Engineer: The target is a MarR family winged helix-turn-helix transcriptional regulator from Actinomycetes.

Target sequence: MSSRKRVGEQIADVMQELIAAAVLTNERIARSVGLNVVDFQTYGVLVRHGGPMTPGQLAQITELPSSTTTRVLDRLEAKGMVRREPDPDDRRKTWVHAVPFDHPGAGAAYASILRQMEEVNAGFTVAELETVVRYLDAVKHVR

Starting nanobody, numbered sequentially along the chain: EVQLVESGGGVVQPGGSLRLSCVASRINISTLIIAWYRQTPGNQRDWLATIYTNGSTFYADSVKGRFTVSRDNAKNTVYLQMNSLRPEDTALYYCRDIFGMYWGQGTLVTVSS

Here is the predicted structure of the unmutated complex.
Amino acid sequence: MSSRKRVGEQIADVMQELIAAAVLTNERIARSVGLNVVDFQTYGVLVRHGGPMTPGQLAQITELPSSTTTRVLDRLEAKGMVRREPDPDDRRKTWVHAVPFDHPGAGAAYASILRQMEEVNAGFTVAELETVVRYLDAVKHVR
Amino acid sequence: EVQLVESGGGVVQPGGSLRLSCVASRINISTLIIAWYRQTPGNQRDWLATIYTNGSTFYADSVKGRFTVSRDNAKNTVYLQMNSLRPEDTALYYCRDIFGMYWGQGTLVTVSS
């Protein structure tokens, strides 16, 4: 087996382990703030978008049915994590805004993960980390 | 260590203005969604305003039209411009990221005659 094929298989195995661990971590954090994982993931989509979204845009990205999206948004709004506002120029159009929620457990959990990653990164050169960034950026487009 | 540090608080008369600053270190502030909160004794923290990574802004009804949030990436800083200040705006003002990973210690604003 060539070195390239061997390393590629190792990457795939490690990625499967990372995905499984990330799912379990997100489920644990979501429960700690009183949300199911779908609600928490939907909030994350809104945050990563970097601006407000319509419910339709959100449903399209999450691949959730529209009725499910409405229930998710209702739960997030009840927790103070989103607000819905009508568009000033089209009152039929609604914008969903991510609002920071004040839950010390969630912030602490994310900060802990980032600190642990920073410690791991210290074991690598900048050039090695730049290679990792380039690889991960390329892989995120594979469907 | 990533830090957010608030400044610009002080004593001002009713109707006055102040500009608060939230300076980031060890992280590029343009990658964060930044929110401003305030805290009065005996009350919950009130969310005031958010600036998203794409520059969109969103305000609480209590401050809409009086407060403006903006970002200067070259200075790694988010601002809160507060106009038409009232005694009820007296509070300790904080900036934070949307997830609550990073907090400052706050900057005190006192509005009094």

Analyst: All structures and binding effects here are computed predictions, not laboratory measurements.

Engineer: Is the binder likely to gain or lose affinity with Ile33 to Tyr, in CDR1?

Analyst: Likely to lose it, so the starting design remains the incumbent. Ile33 rests against the target's Val47. Tyr keeps that contact and adds hydrogen bonds to the target backbone at Leu46, Val47, Gly50 and Gly51. The extra bonds don't explain the loss, though burying a larger, polar side chain may carry a cost.

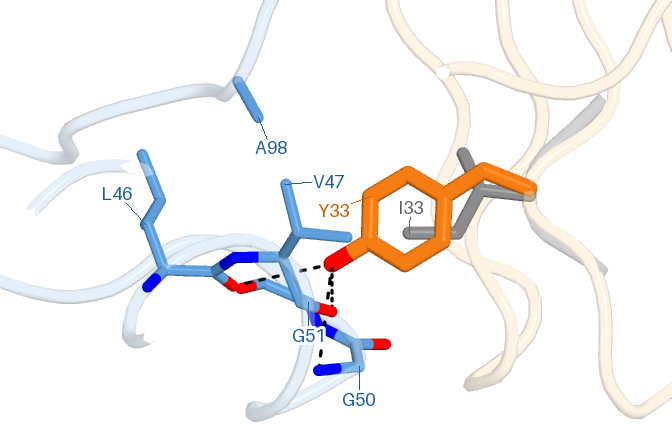
Ile33 to Tyr beside target Leu46, Val47, Gly50, Gly51 and Ala98, with the old side chain gray, the new one orange and the target's residues blue. Each close-up shows one of several predicted models, with close polar atoms joined by dashes; only those that persist from model to model count as bonds in the text.

Engineer: Does Asn54 to Tyr, in CDR2, improve, impair or maintain binding?

Analyst: It likely impairs it severely. Asn54 lies against the target's loop residue Gly50 and hydrogen bonds to its backbone through both main chain and side chain. The mutant has no reliable pose, perhaps because a ring is too bulky for such a close approach.

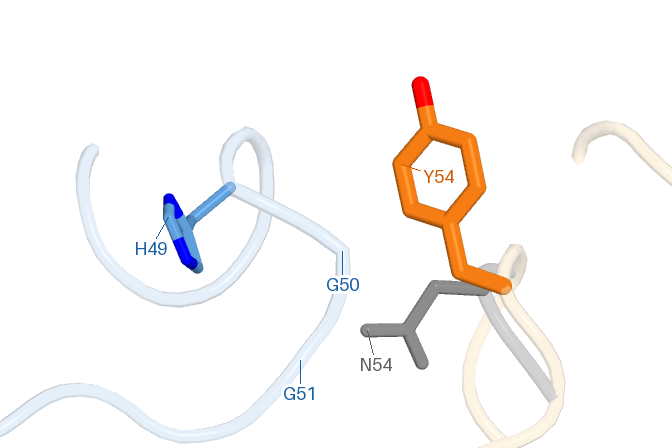
Asn54 to Tyr, overlaid on the earlier pose, near target His49, Gly50 and Gly51.

Engineer: Would Ile98 to Gln, in CDR3, make a stronger or weaker candidate?

Analyst: Neither; it seems about equivalent, and the incumbent stays. Ile98 touches the target's Val47, Ala98 and Pro100. Gln keeps only Val47, while its main chain gains a hydrogen bond to target Tyr43. Binder Tyr37 and Phe58 also lose some packing. The new bond may offset the lost nonpolar contact.

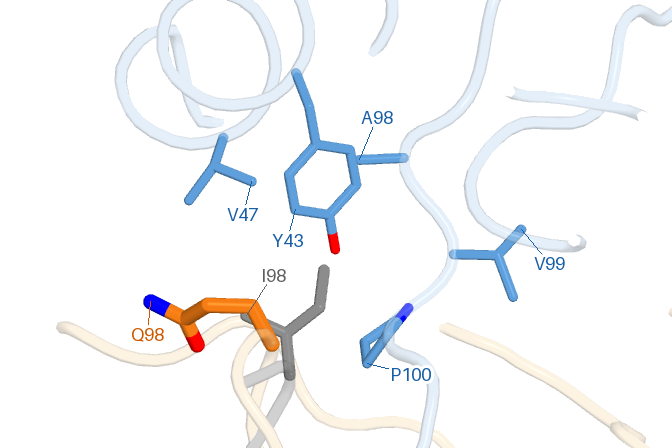
Ile98 to Gln among target Tyr43, Val47, Ala98, Val99 and Pro100.

Engineer: Does Asn54 to Asp make this a better binder?

Analyst: Yes, by prediction, and it becomes the incumbent. Asp keeps the main-chain hydrogen bond and packing with target Gly50. The side-chain bond disappears, as does binder Tyr52's contact with that glycine. These losses don't account for the gain, but they suggest the amide's bond is dispensable.

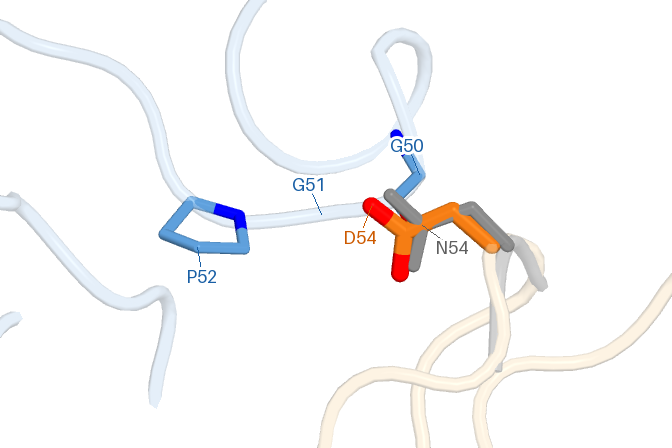
Asn54 to Asp beside target Gly50, Gly51 and Pro52.

Engineer: With Phe99 to Tyr, in CDR3, does the binder become less sticky?

Analyst: Yes, it is predicted to be far less sticky. Phe99 sits against Tyr43, Val47 and Tyr110 on the target's helices. One added hydroxyl leaves no dependable pose, so this largely nonpolar patch may lack room or a partner for it.

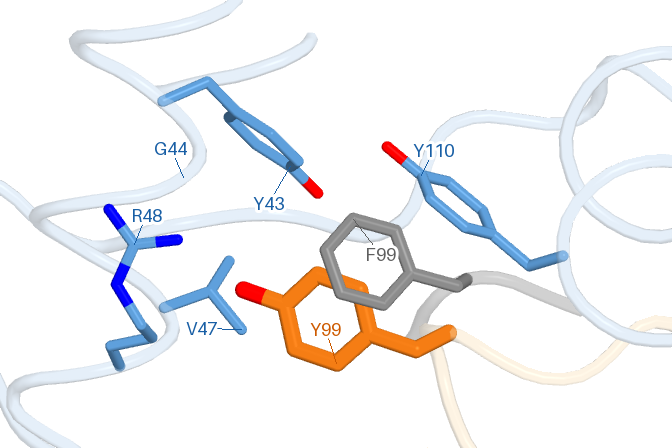
Phe99 to Tyr, overlaid on the earlier pose, with target Tyr43, Gly44, Val47, Arg48 and Tyr110.

Engineer: Is Tyr52 to Phe, in CDR2, favourable or unfavourable?

Analyst: Strongly unfavourable, as modelled. Tyr52 contacts target Gly51 and Ala98 and hydrogen bonds to the backbone of that alanine. Phe lacks only the hydroxyl, yet the mutant finds no convincing placement, which points to that bond as an anchor.

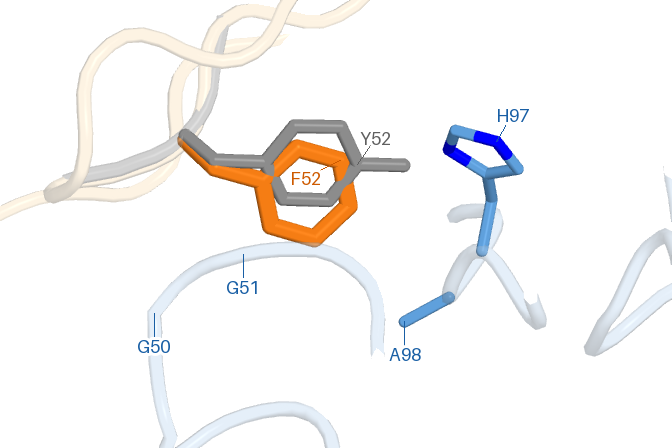
Tyr52 to Phe, overlaid on the earlier pose, near target Gly50, Gly51, His97 and Ala98.

Engineer: Is Tyr52 to Trp likely to gain or lose affinity?

Analyst: Likely to lose a great deal, with no trustworthy pose. Trp can donate a hydrogen bond, but from a different spot on a wider ring, so it probably cannot reproduce tyrosine's link to target Ala98.

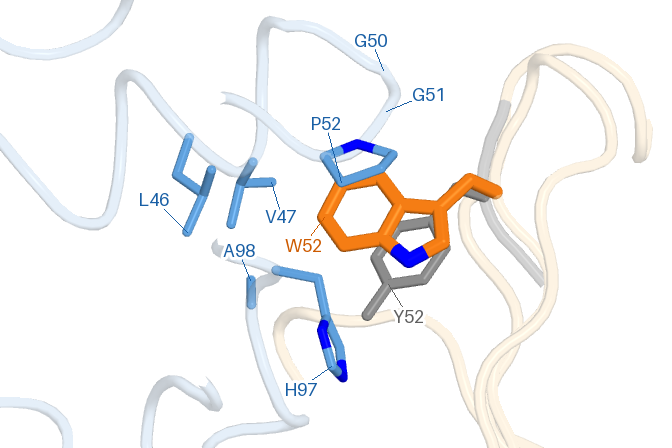
Tyr52 to Trp with target Leu46, Val47, Gly50, Gly51, Pro52, His97 and Ala98.

Engineer: What is the estimate for Thr53 to Val, in CDR2?

Analyst: It likely impairs binding. In the incumbent, Thr53 hydrogen bonds to the backbone of target Gly50 through both main chain and side chain. Val has a similar shape but no hydroxyl, and keeps only the main-chain bond. The missing bond is the probable cost.

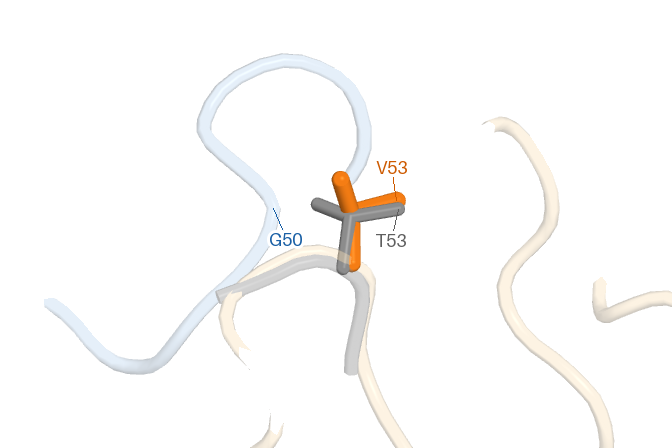
Thr53 to Val beside target Gly50.

Engineer: Would Tyr52 to Pro, together with Arg96 to Asp in CDR3, be stronger or weaker?

Analyst: Much weaker, it seems, with no settled pose. Pro cannot make tyrosine's bond to target Ala98. Asp cannot donate Arg96's hydrogen bond to the backbone of target Phe101, and it brings negative charge near target Asp102. Either mutation could be responsible.

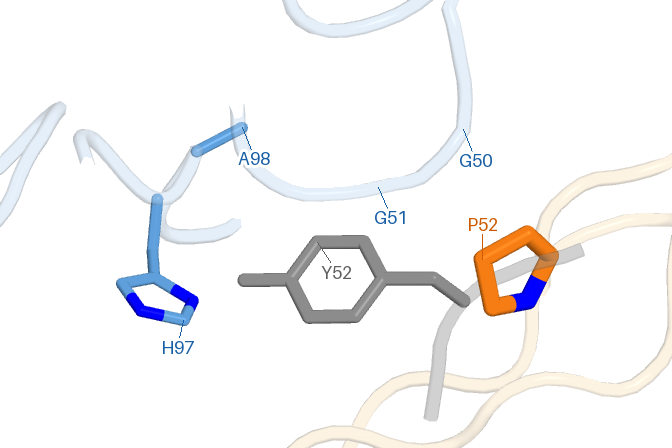
Tyr52 to Pro near target Gly50, Gly51, His97 and Ala98.

Engineer: Does Tyr52 to Leu make a better binder?

Analyst: No, a far worse one is predicted, and its position on the target is uncertain. Leu offers nonpolar bulk but neither the flat ring against target Gly51 nor the hydroxyl for Ala98. Every replacement so far fits a need for that precisely placed hydroxyl.

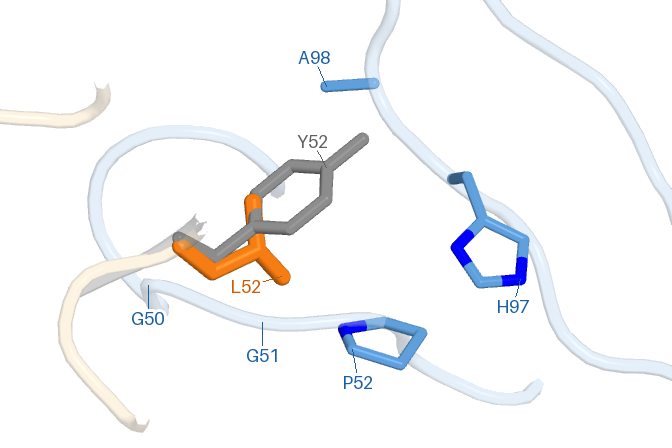
Tyr52 to Leu, overlaid on the earlier pose, with target Gly50, Gly51, Pro52, His97 and Ala98.

Engineer: Does Ser56 to Ile, in CDR2, make the binder less sticky?

Analyst: Yes, much less in the prediction, which gives no credible pose. Ser56 only grazes target Gly51 and Pro52, so lost contacts explain little. A branched, nonpolar side chain might crowd that loop or disturb the shape of CDR2.

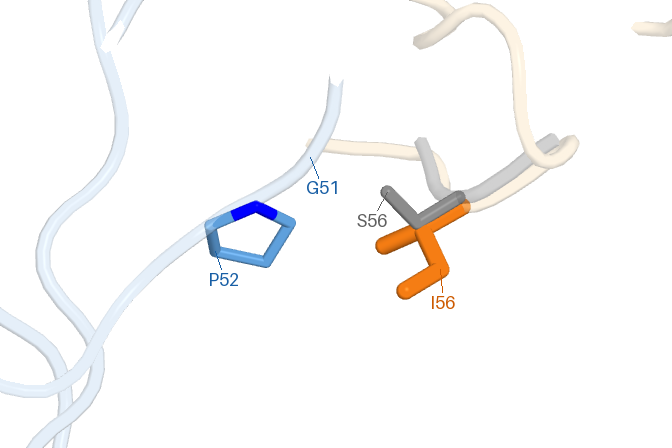
Ser56 to Ile beside target Gly51 and Pro52.

Engineer: Are Ala35 to Ser in CDR1 and Met101 to Ile in CDR3, taken together, favourable or unfavourable?

Analyst: Favourable by prediction, and both join Asp54 in the incumbent. Ser35 touches target Pro100, as Ala did. Ile101 keeps methionine's contacts with target Tyr110 and Leu114 and adds Ala111, while binder Phe58 loses touch with target Val99. A closer fit against the helix may help, but neither mutation can be credited alone.

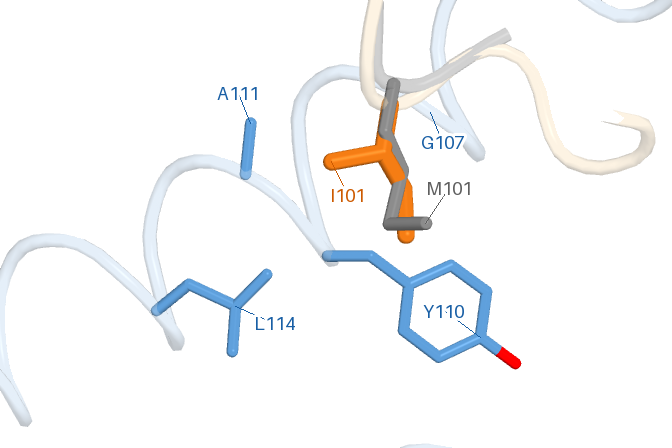
Met101 to Ile against target Gly107, Tyr110, Ala111 and Leu114.

Engineer: Is Ile33 to Trp likely to gain or lose affinity?

Analyst: Likely to lose it. Trp reaches beyond target Val47 to Leu46, Gly50 and Ala98. However, binder Ser35 and Tyr37 lose their packing on target Pro100, and binder Tyr52 trades packing on target Ala98 for Pro52. As with Tyr here, a large ring adds contacts without benefit, possibly by shifting its neighbours.

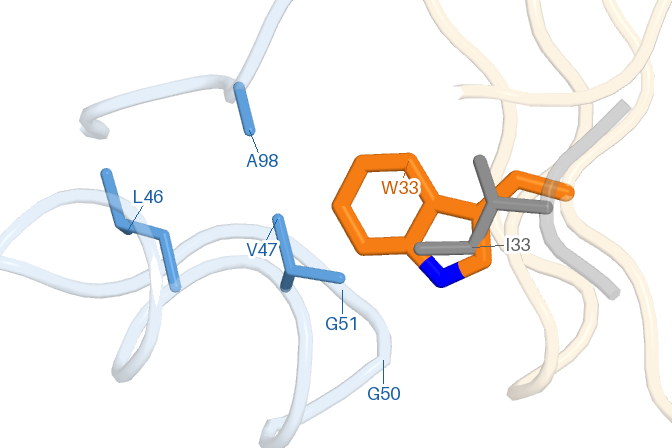
Ile33 to Trp with target Leu46, Val47, Gly50, Gly51 and Ala98.

Engineer: Does Asp54 to Tyr improve, impair or maintain binding?

Analyst: It likely impairs it badly. Asp54 sits snugly on target Gly50, held by a main-chain bond, whereas Tyr again yields no reliable pose. The same result in two backgrounds suggests this position needs a compact side chain.

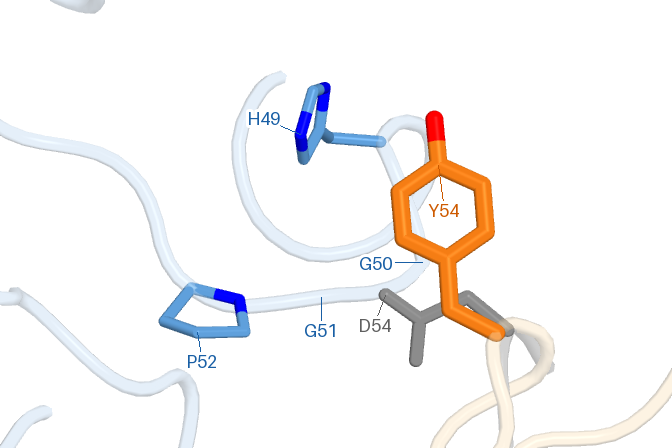
Asp54 to Tyr near target His49, Gly50, Gly51 and Pro52.

Engineer: Would Phe99 to Met be a stronger or weaker candidate?

Analyst: Stronger, it seems, and this mutant is now the incumbent. Phe99 touches target Tyr43, Val47, Phe101 and Tyr110. Met keeps just the two tyrosines, and binder Phe58 regains target Val99. Given the result with Tyr, a flexible, nonpolar chain may suit this space better than a rigid ring.

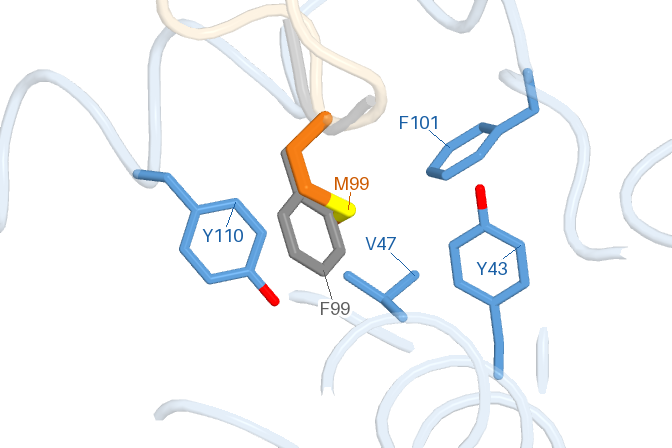
Phe99 to Met among target Tyr43, Val47, Phe101 and Tyr110.

Engineer: Do Thr53 to Asn and Ile98 to Asn together make a better binder?

Analyst: No, the expected result is far worse, without a dependable pose. Asn53 may not reproduce threonine's bond to target Gly50, and Asn98 puts a short polar group where Ile meets target Val47, Ala98, Val99 and Pro100. The two effects can't be separated, and Gln was tolerated at binder position 98, so polarity alone is a weak explanation.

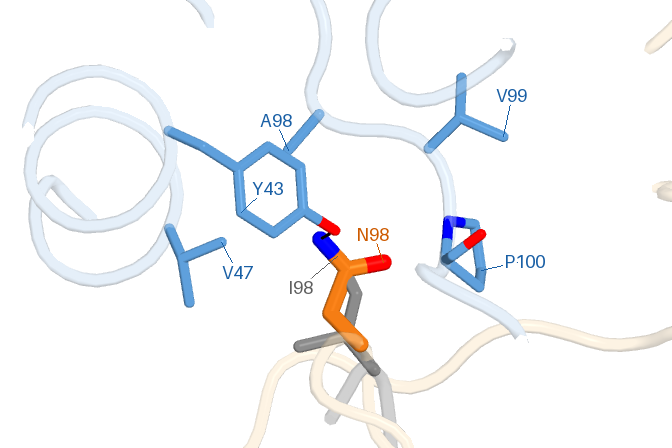
Ile98 to Asn with target Tyr43, Val47, Ala98, Val99 and Pro100.

Engineer: With Ile98 to Leu, does the binder become less sticky?

Analyst: Yes, it is modelled as less sticky. Leu touches the same target residues as Ile, namely Val47, Ala98, Val99 and Pro100, so the contacts don't explain the drop. Its different branching may fit less well.

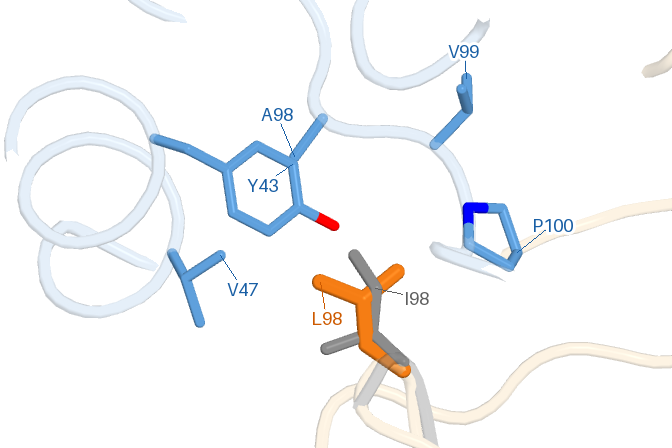
Ile98 to Leu among target Tyr43, Val47, Ala98, Val99 and Pro100.

Engineer: Is Thr53 to Ser favourable or unfavourable?

Analyst: Unfavourable, in the prediction. Ser touches target Gly50 and keeps the main-chain bond, but loses the side-chain bond despite having a hydroxyl. Binder Tyr52 also loses contact with that glycine. Taken with Val, this suggests threonine supplies both the hydroxyl and the branch that orients it.

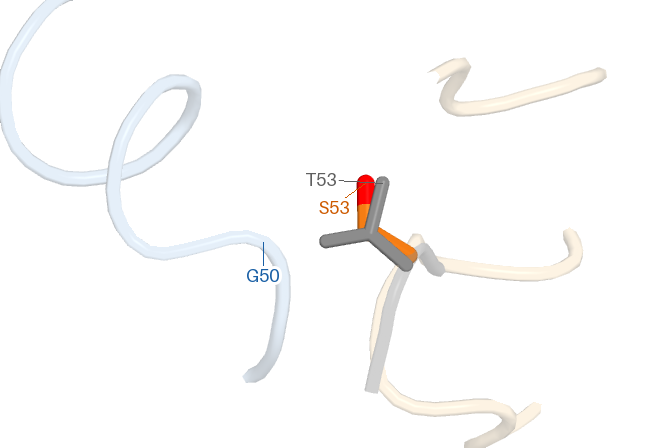
Thr53 to Ser beside target Gly50.

Engineer: Which design comes out best overall?

Analyst: The incumbent carrying Ala35 to Ser, Asn54 to Asp, Phe99 to Met and Met101 to Ile. It is predicted to bind far better than the start, with a confidently modelled interface.

Its sequence: EVQLVESGGGVVQPGGSLRLSCVASRINISTLIISWYRQTPGNQRDWLATIYTDGSTFYADSVKGRFTVSRDNAKNTVYLQMNSLRPEDTALYYCRDIMGIYWGQGTLVTVSS

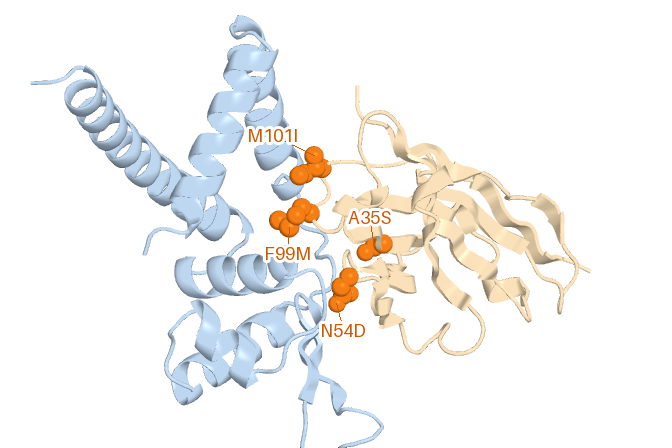
The whole final complex, with the target pale blue, the binder pale orange and side chains that differ from the start as orange spheres.

Engineer: What does this target want from a binder?

Analyst: The predictions favour a CDR2 that hydrogen bonds to the target's backbone, with Tyr52 reaching Ala98, and Thr53 and a compact Asp54 holding Gly50. Against the target's helices they favour nonpolar side chains without rings: binder Ile33 and Ile98 on Val47, Met99 on Tyr43 and Tyr110, and Ile101 on Tyr110, Ala111 and Leu114.

Binder Ser35, Tyr37 and Trp47 surround target Pro100, and binder Phe58 covers the strands at Arg83, Glu85 and His97. Binder Arg45 pairs with target Asp102, and Arg96 bonds to the backbone of target Phe101. None of these binder positions was changed alone, so their importance is inferred from contacts.

The predictions argue against replacing the binder's Tyr52 or Thr53, large rings at 33 or 54, Ile at 56, Leu at 98 and Tyr at 99. Here, fit and well-placed hydroxyls appear to matter more than extra contacts.